Designing a minibinder against baculoviral IAP repeat containing 5a

A surface that mixes exposed aromatic rings with lysines and glutamates poses two problems at once: a binder must cover the hydrophobic groups while leaving each nearby charge with either water or a polar partner. The largely helical site on baculoviral IAP repeat containing 5a, from Euteleosteomorpha, is such a surface.

The target sequence is: MEPFNEEYIKMYFYENRLKTFEGWPFDEDCTCTPENMAKAGFIHTPSENSPDIAMCFFCLKELEGWEPEDDPEKEHKSHSSSCHFISLKKKVEELTVEEFFKLQKERHKFIINKSCNEAITKFEDAAKLRRAEIIKTAMGEE

The starting design, a helical minibinder of 66 residues, is: MIKLESFSKVIQIISKFIYEHSKGEDRDTLIDKLYDLVAKNSKNLEEFLEKFDDDKVFEYFLKKMQ

Predicted complex (target, then binder):
């Protein structure tokens, strides 16, 4: 899903994030309920083998391995302390138009930087693997 | 008041503009300029989006970034 399409922009609102938690394994007897997950900015992004993967819509940090006593807000702040959404001091619904677009500016810059860093990491990892393969081949011949 | 449909439209146009017109190291500057332009004109934004289609909004951004 493109991080700038309408489906992602809808996720600025709590109700839309909450709807993504169909199939979430924790309920009202836990701290990490769908409601608390959504309040902390998470959307449910399950995979075939992991029904408890959730991702912050804003900073795109994925977390899994949730336990019933986990506090979503605390986990979010701990794992993504620079996220401007989790640091927000008022509800998105209370933002002025000006404040909203200033927030979205930070999201846009963060997403682009994250994509660039991931591409750089993939390139560097591929180069390391290729170098190791070349070394193994050279040493195996000797 | 945040109006999801109008704001989503602006964000998607900005995203397309940045994708088509940015060079790697200039990208953050372009992002700053476009969002600051929208934020500073926020009082007129809804009226503007009601009157103009996506192409005219895109051309407005082109003009302002010149």

Every structure and binding outcome described here is computed, not measured. Each step makes one or more substitutions in the parent, the best binder so far.

The first step is A39K+L45F. Binder Ala39, in helix 2, touches target Glu98, and binder Leu45, in helix 3, rests on target Phe101. The pair is predicted to impair binding. Lys39 forms a salt bridge with Glu98 and both new side chains touch Phe101, but helix 1 loses several hydrophobic contacts, including that of binder Val10 with Phe101. The added bulk may disturb more packing than the salt bridge repays.

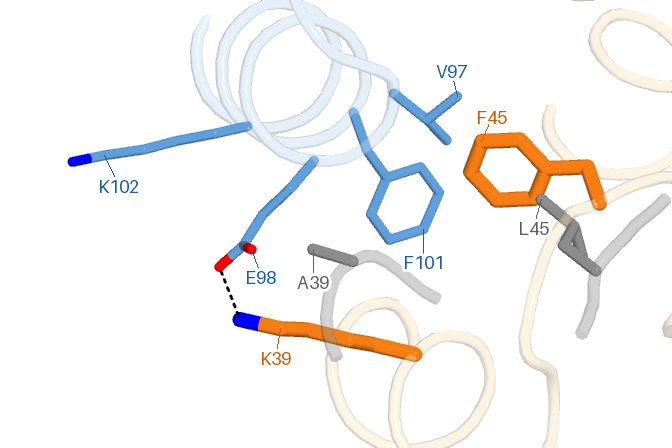
A39K+L45F beside target Val97, Glu98, Phe101 and Lys102, with old side chains gray, new ones orange and target residues blue. In every panel, a dashed line is a polar contact in that particular model; the description keeps to bonds found in a majority of the models.

Next comes Y35T, in helix 2. Binder Tyr35 lies against target Phe101, Gln104, Lys105 and His108, and hydrogen bonds to Gln104 and His108. The substitution is predicted to impair binding severely. No reliable bound arrangement emerges, probably because threonine is too short to replace either the ring's packing or its distant hydroxyl.

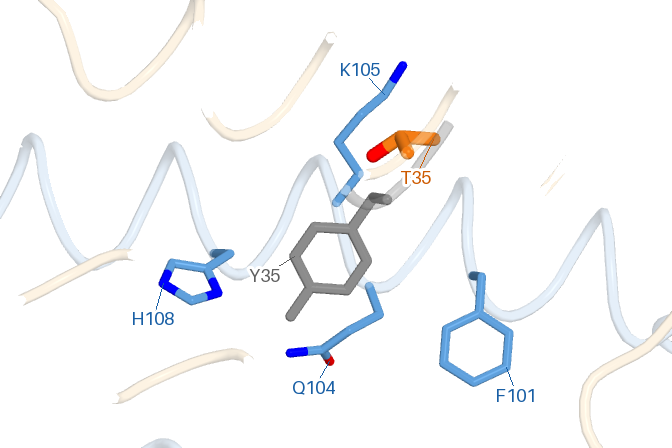
Y35T laid onto the parent's pose, with target Phe101, Gln104, Lys105 and His108.

D32L replaces the helix 2 aspartate that forms a salt bridge with target Lys109. Predicted binding is greatly impaired, and the binder cannot be placed with confidence. Leucine has a similar branched shape but no charge, which suggests that charge pairing matters here.

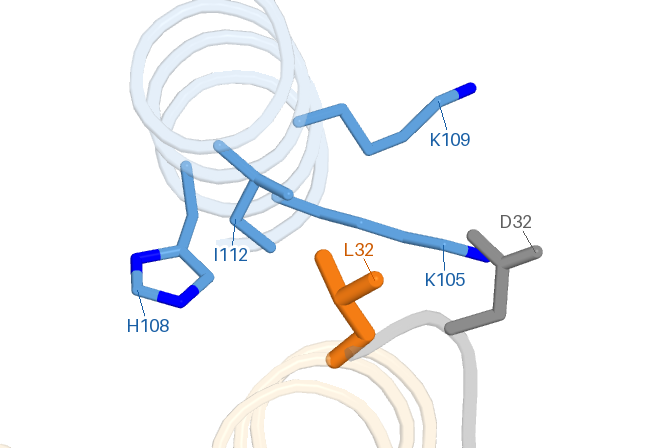
D32L with target Lys105, His108, Lys109 and Ile112.

In helix 1, L4M changes a leucine that touches target Ile9, Lys10 and Phe13. Predicted binding is essentially unchanged, and the parent stays. Methionine still reaches Ile9 and Phe13, though not Lys10, so either hydrophobic side chain appears adequate.

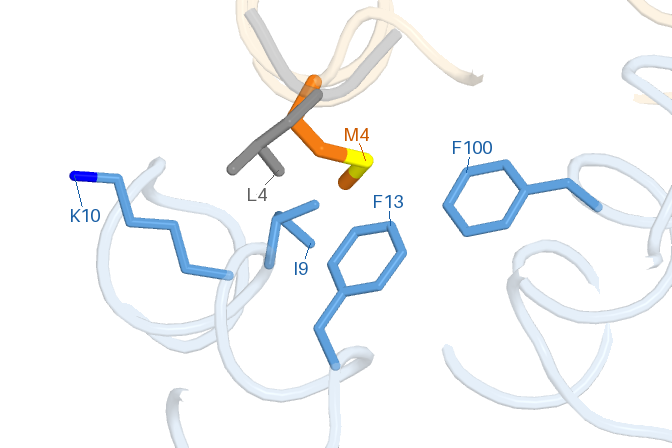
L4M with target Ile9, Lys10, Phe13 and Phe100.

R27G+I31L alters helix 2, where binder Arg27 meets target Ile112 and binder Ile31 meets target His108 and Lys109. Together they are predicted to impair binding strongly. Leu31 keeps its predecessor's partners and adds target Lys105, but Gly27 makes no lasting contact, and binder Ile18 parts from His108. Glycine may cost both packing and helix stability, although its effect cannot be separated from that of leucine.

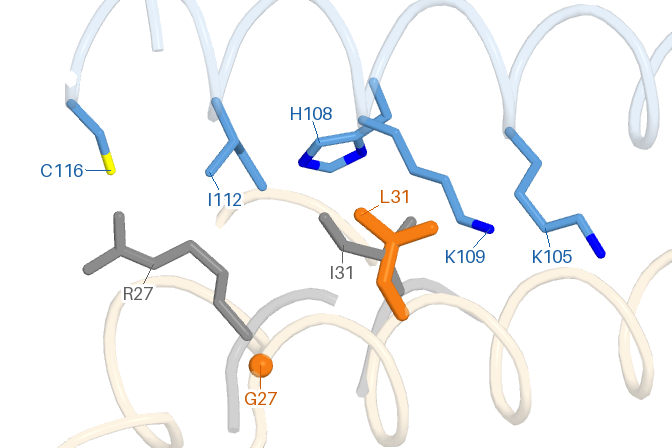
R27G+I31L with target Lys105, His108, Lys109, Ile112 and Cys116.

The next step is I2M+Q12W. Binder Ile2, in the opening loop, sits among target Phe13, Val92 and Phe100, while Gln12 in binder helix 1 touches target Asn5. The change is predicted to impair binding. Neither replacement holds a steady contact, so the loss could arise at either position.

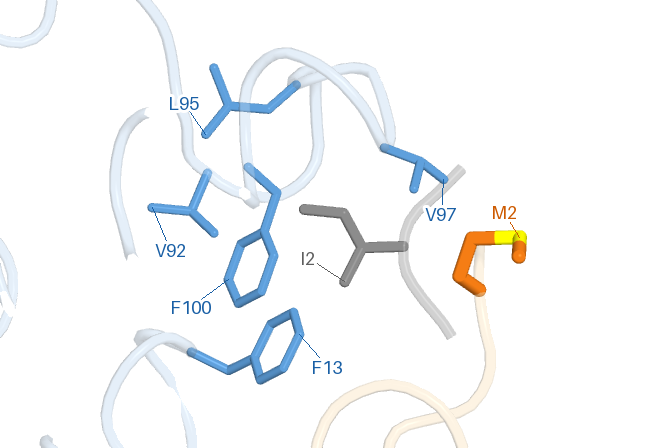
I2M with target Phe13, Val92, Leu95, Val97 and Phe100.

V10K puts lysine in place of the helix 1 valine that contacts target Phe101. The predicted impairment is large. Lys10 does not engage the target, binder Phe7 loses target Val97, and binder Ile11 loses target Ile9 and Phe100, while binder Ser8 gains hydrogen bonds to the target backbone. A charge on this hydrophobic face probably shifts the helix.

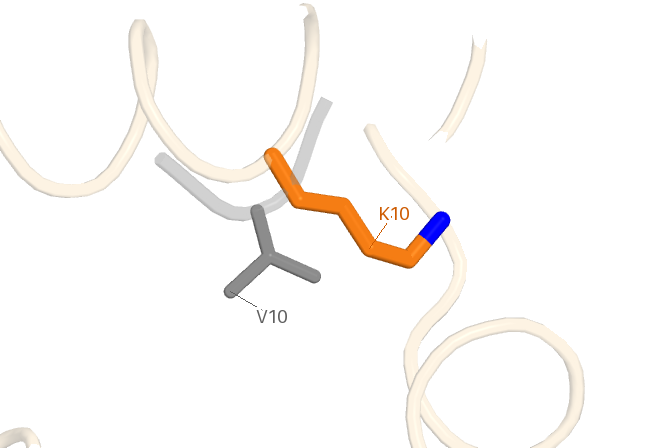
V10K with the parent laid onto the new pose and no target residue close enough to draw.

F7Y+D28S changes a helix 1 ring lying on target Val97, Phe100 and Phe101, and a helix 2 aspartate touching target Lys109. The pair is predicted to leave binding about the same and is not kept. Tyr7 retains the ring's partners, while Ser28 only grazes Lys109. Binder Asp28 thus seems less important to that lysine than binder Asp32.

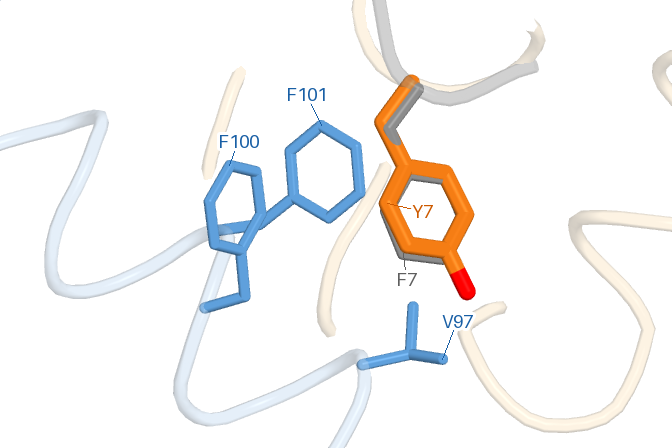
F7Y with target Val97, Phe100 and Phe101.

In V10A+Y35F, both original binder residues touch target Phe101, and Tyr35 also hydrogen bonds to target Gln104 and His108. This step is predicted to impair binding severely, leaving no dependable pose. Phenylalanine lacks the hydroxyl for those bonds and alanine offers less hydrophobic surface; either loss, or both, could be responsible.

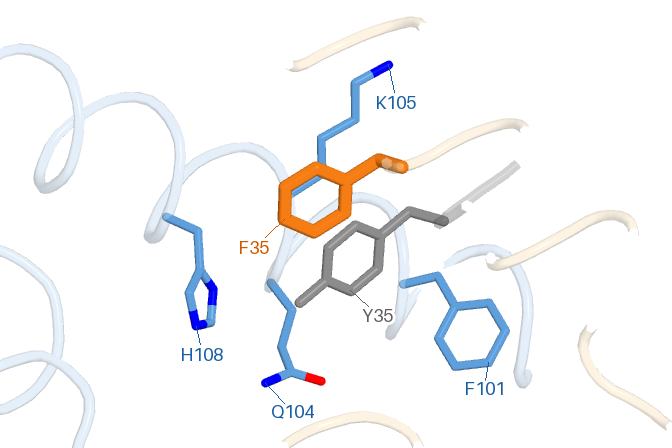
Y35F with target Phe101, Gln104, Lys105 and His108.

L45Q returns to the helix 3 leucine resting on target Phe101. It is predicted to improve binding, and the variant becomes the parent. Gln45 touches target Val97 instead, and binder Phe48 now settles against both Val97 and Phe101. The benefit may be indirect, with glutamine letting a neighboring ring reach the hydrophobic patch.

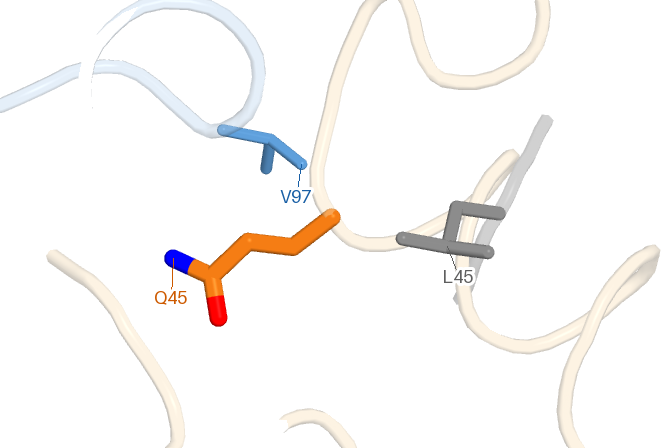
L45Q near target Val97, with the earlier binder laid onto the new pose.

F7V+S15D follows in helix 1, where binder Phe7 covers target Val97, Phe100 and Phe101, and binder Ser15 touches target Phe4. Predicted binding improves, and both substitutions are carried forward. Val7 keeps Phe100 and Phe101, Asp15 keeps Phe4, and binder Ser42 gains a hydrogen bond from its backbone to that of target Glu98. A smaller residue at position 7 may allow closer seating, but neither substitution is tested alone.

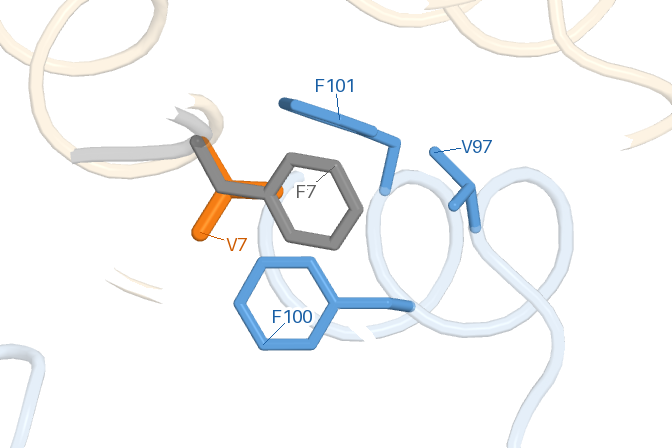
F7V with target Val97, Phe100 and Phe101.

D36Q exchanges the helix 2 aspartate paired with target Lys105 for a neutral amide. It is predicted to impair binding greatly. Gln36 has no persistent partner, and helix 1 contacts rearrange near the target's amino terminus. Loss of the salt bridge is the likeliest cause.

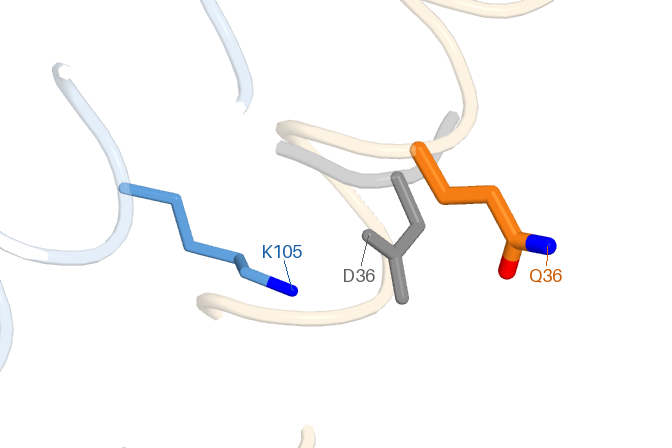
D36Q with target Lys105.

Y19E+T29K changes binder residues in helices 1 and 2, neither of which steadily touches the target. The pair is predicted to improve binding and joins the parent. The new residues also stay out of contact. Target Ile9 trades binder Leu4 for Ser8, and binder Asp15 now lies near the like charge of target Glu2. These contacts do not explain the gain.

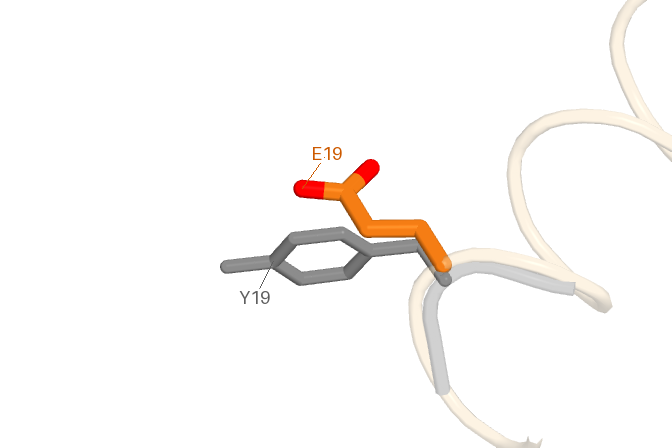
Y19E, with no target residue close enough to draw.

D15S+Y35T restores serine where binder Asp15 sits by target Glu2 and Phe4, and replaces the tyrosine bonded to target Gln104 and His108. Predicted binding is severely impaired, with no trustworthy pose. Y35T did the same alone in an earlier parent, so it probably suffices here, and little is learned about position 15.

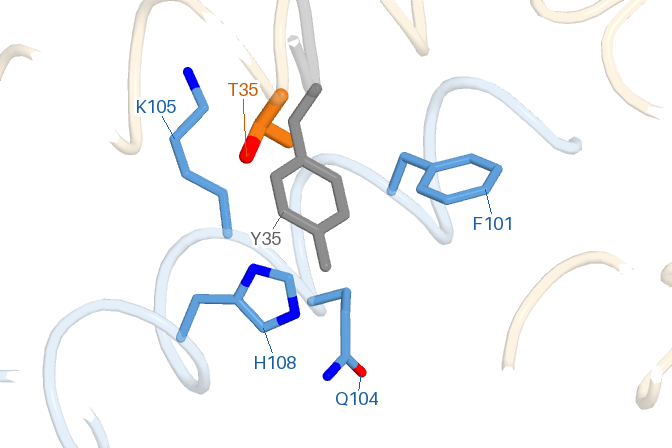
Y35T with target Phe101, Gln104, Lys105 and His108.

L4I+Y35D alters binder Leu4, now touching target Lys10 and Phe13, along with the same tyrosine. The combination is predicted to impair binding sharply, and the complex is again uncertain. Although target Lys105 is nearby, aspartate probably cannot stand in for the ring and its hydrogen bonds. Binder Ile4 may also contribute.

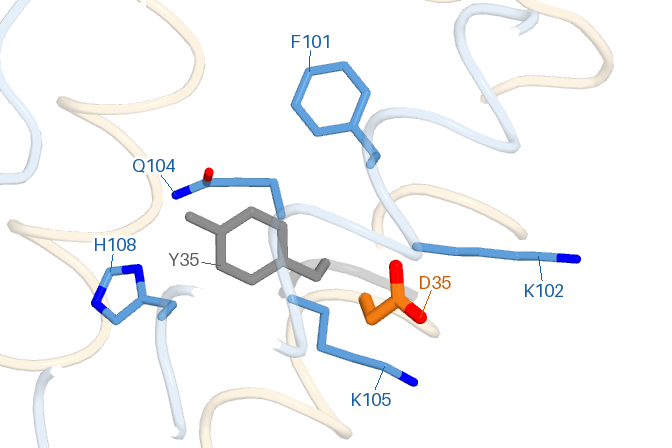
Y35D laid onto the parent's pose, with target Phe101, Lys102, Gln104, Lys105 and His108.

In M1W+D36E, the binder's terminal Met1 only brushes target Glu93, while its Asp36 pairs with target Lys105. A large impairment of binding is predicted. Trp1 lies against Glu93, but Glu36 makes no stable contact, and Lys105 pairs with binder Asp32 instead. Helix 1 loses the same contacts as with D36Q, suggesting that position 36 needs aspartate's short reach and that charge alone is not enough, though tryptophan's part is not isolated.

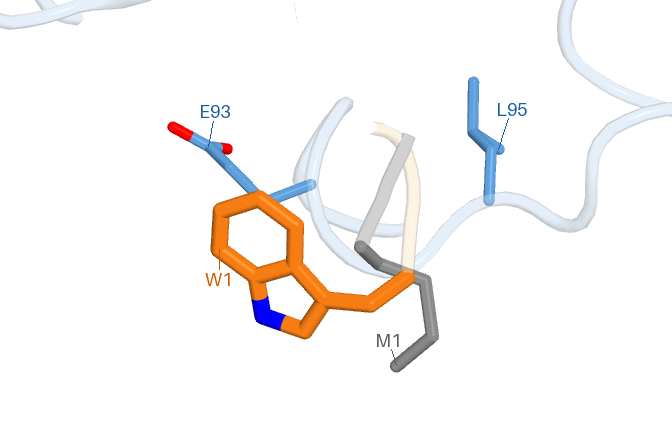
M1W with target Glu93 and Leu95.

F48Y adds a hydroxyl to the helix 3 ring that covers target Val97 and Phe101. Predicted binding hardly changes, so the parent is retained. Tyrosine keeps both partners, implying that the ring does the work.

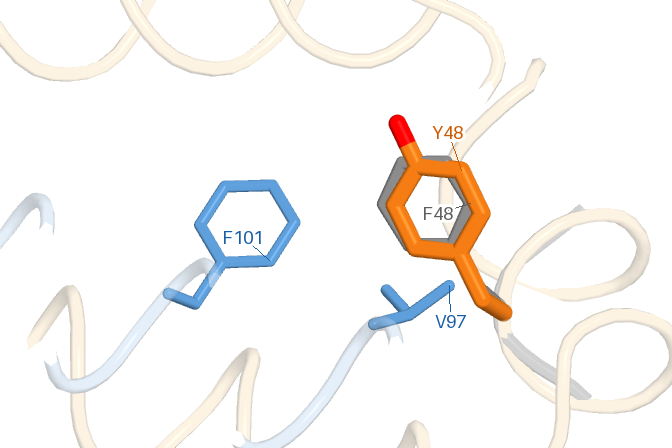
F48Y with target Val97 and Phe101.

The best design carries F7V+S15D+Y19E+T29K+L45Q. It is predicted to bind far better than the starting design, and its interface is modelled with confidence.

Its sequence is: MIKLESVSKVIQIIDKFIEEHSKGEDRDKLIDKLYDLVAKNSKNQEEFLEKFDDDKVFEYFLKKMQ

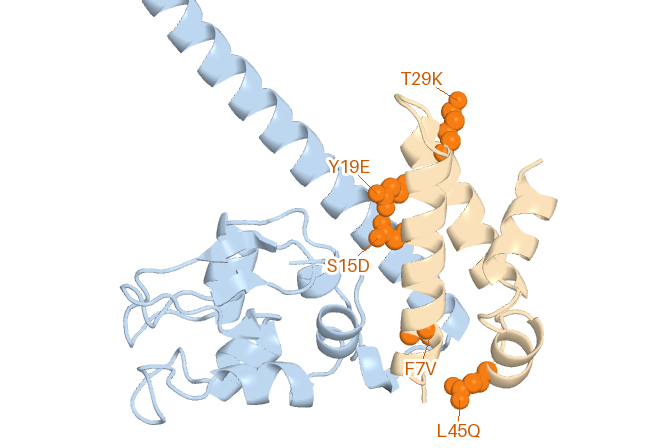
The final complex, with the target pale blue, the binder pale orange and side chains that differ from the start as orange spheres.

The predictions favor a binder that covers target Val97, Phe100 and Phe101 with well-fitted hydrophobic groups: Val7, Val10 and Ile11 from helix 1, Val38 from helix 2, and phenylalanine or tyrosine at position 48. At the margins, they favor glutamine over leucine at binder position 45, accept leucine or methionine at position 4, and give no reason to replace Ile2.

Along binder helix 2, they favor Tyr35, whose ring packs while its hydroxyl can bond to target Gln104 and His108, flanked by Asp32 and Asp36 to pair with target Lys109 and Lys105. They disfavor a small residue at binder position 35, a lysine at position 10, and a neutral replacement for either aspartate. On the weaker evidence of paired substitutions, they also disfavor glutamate at position 36, glycine at position 27, and extra bulk at positions 39 and 45.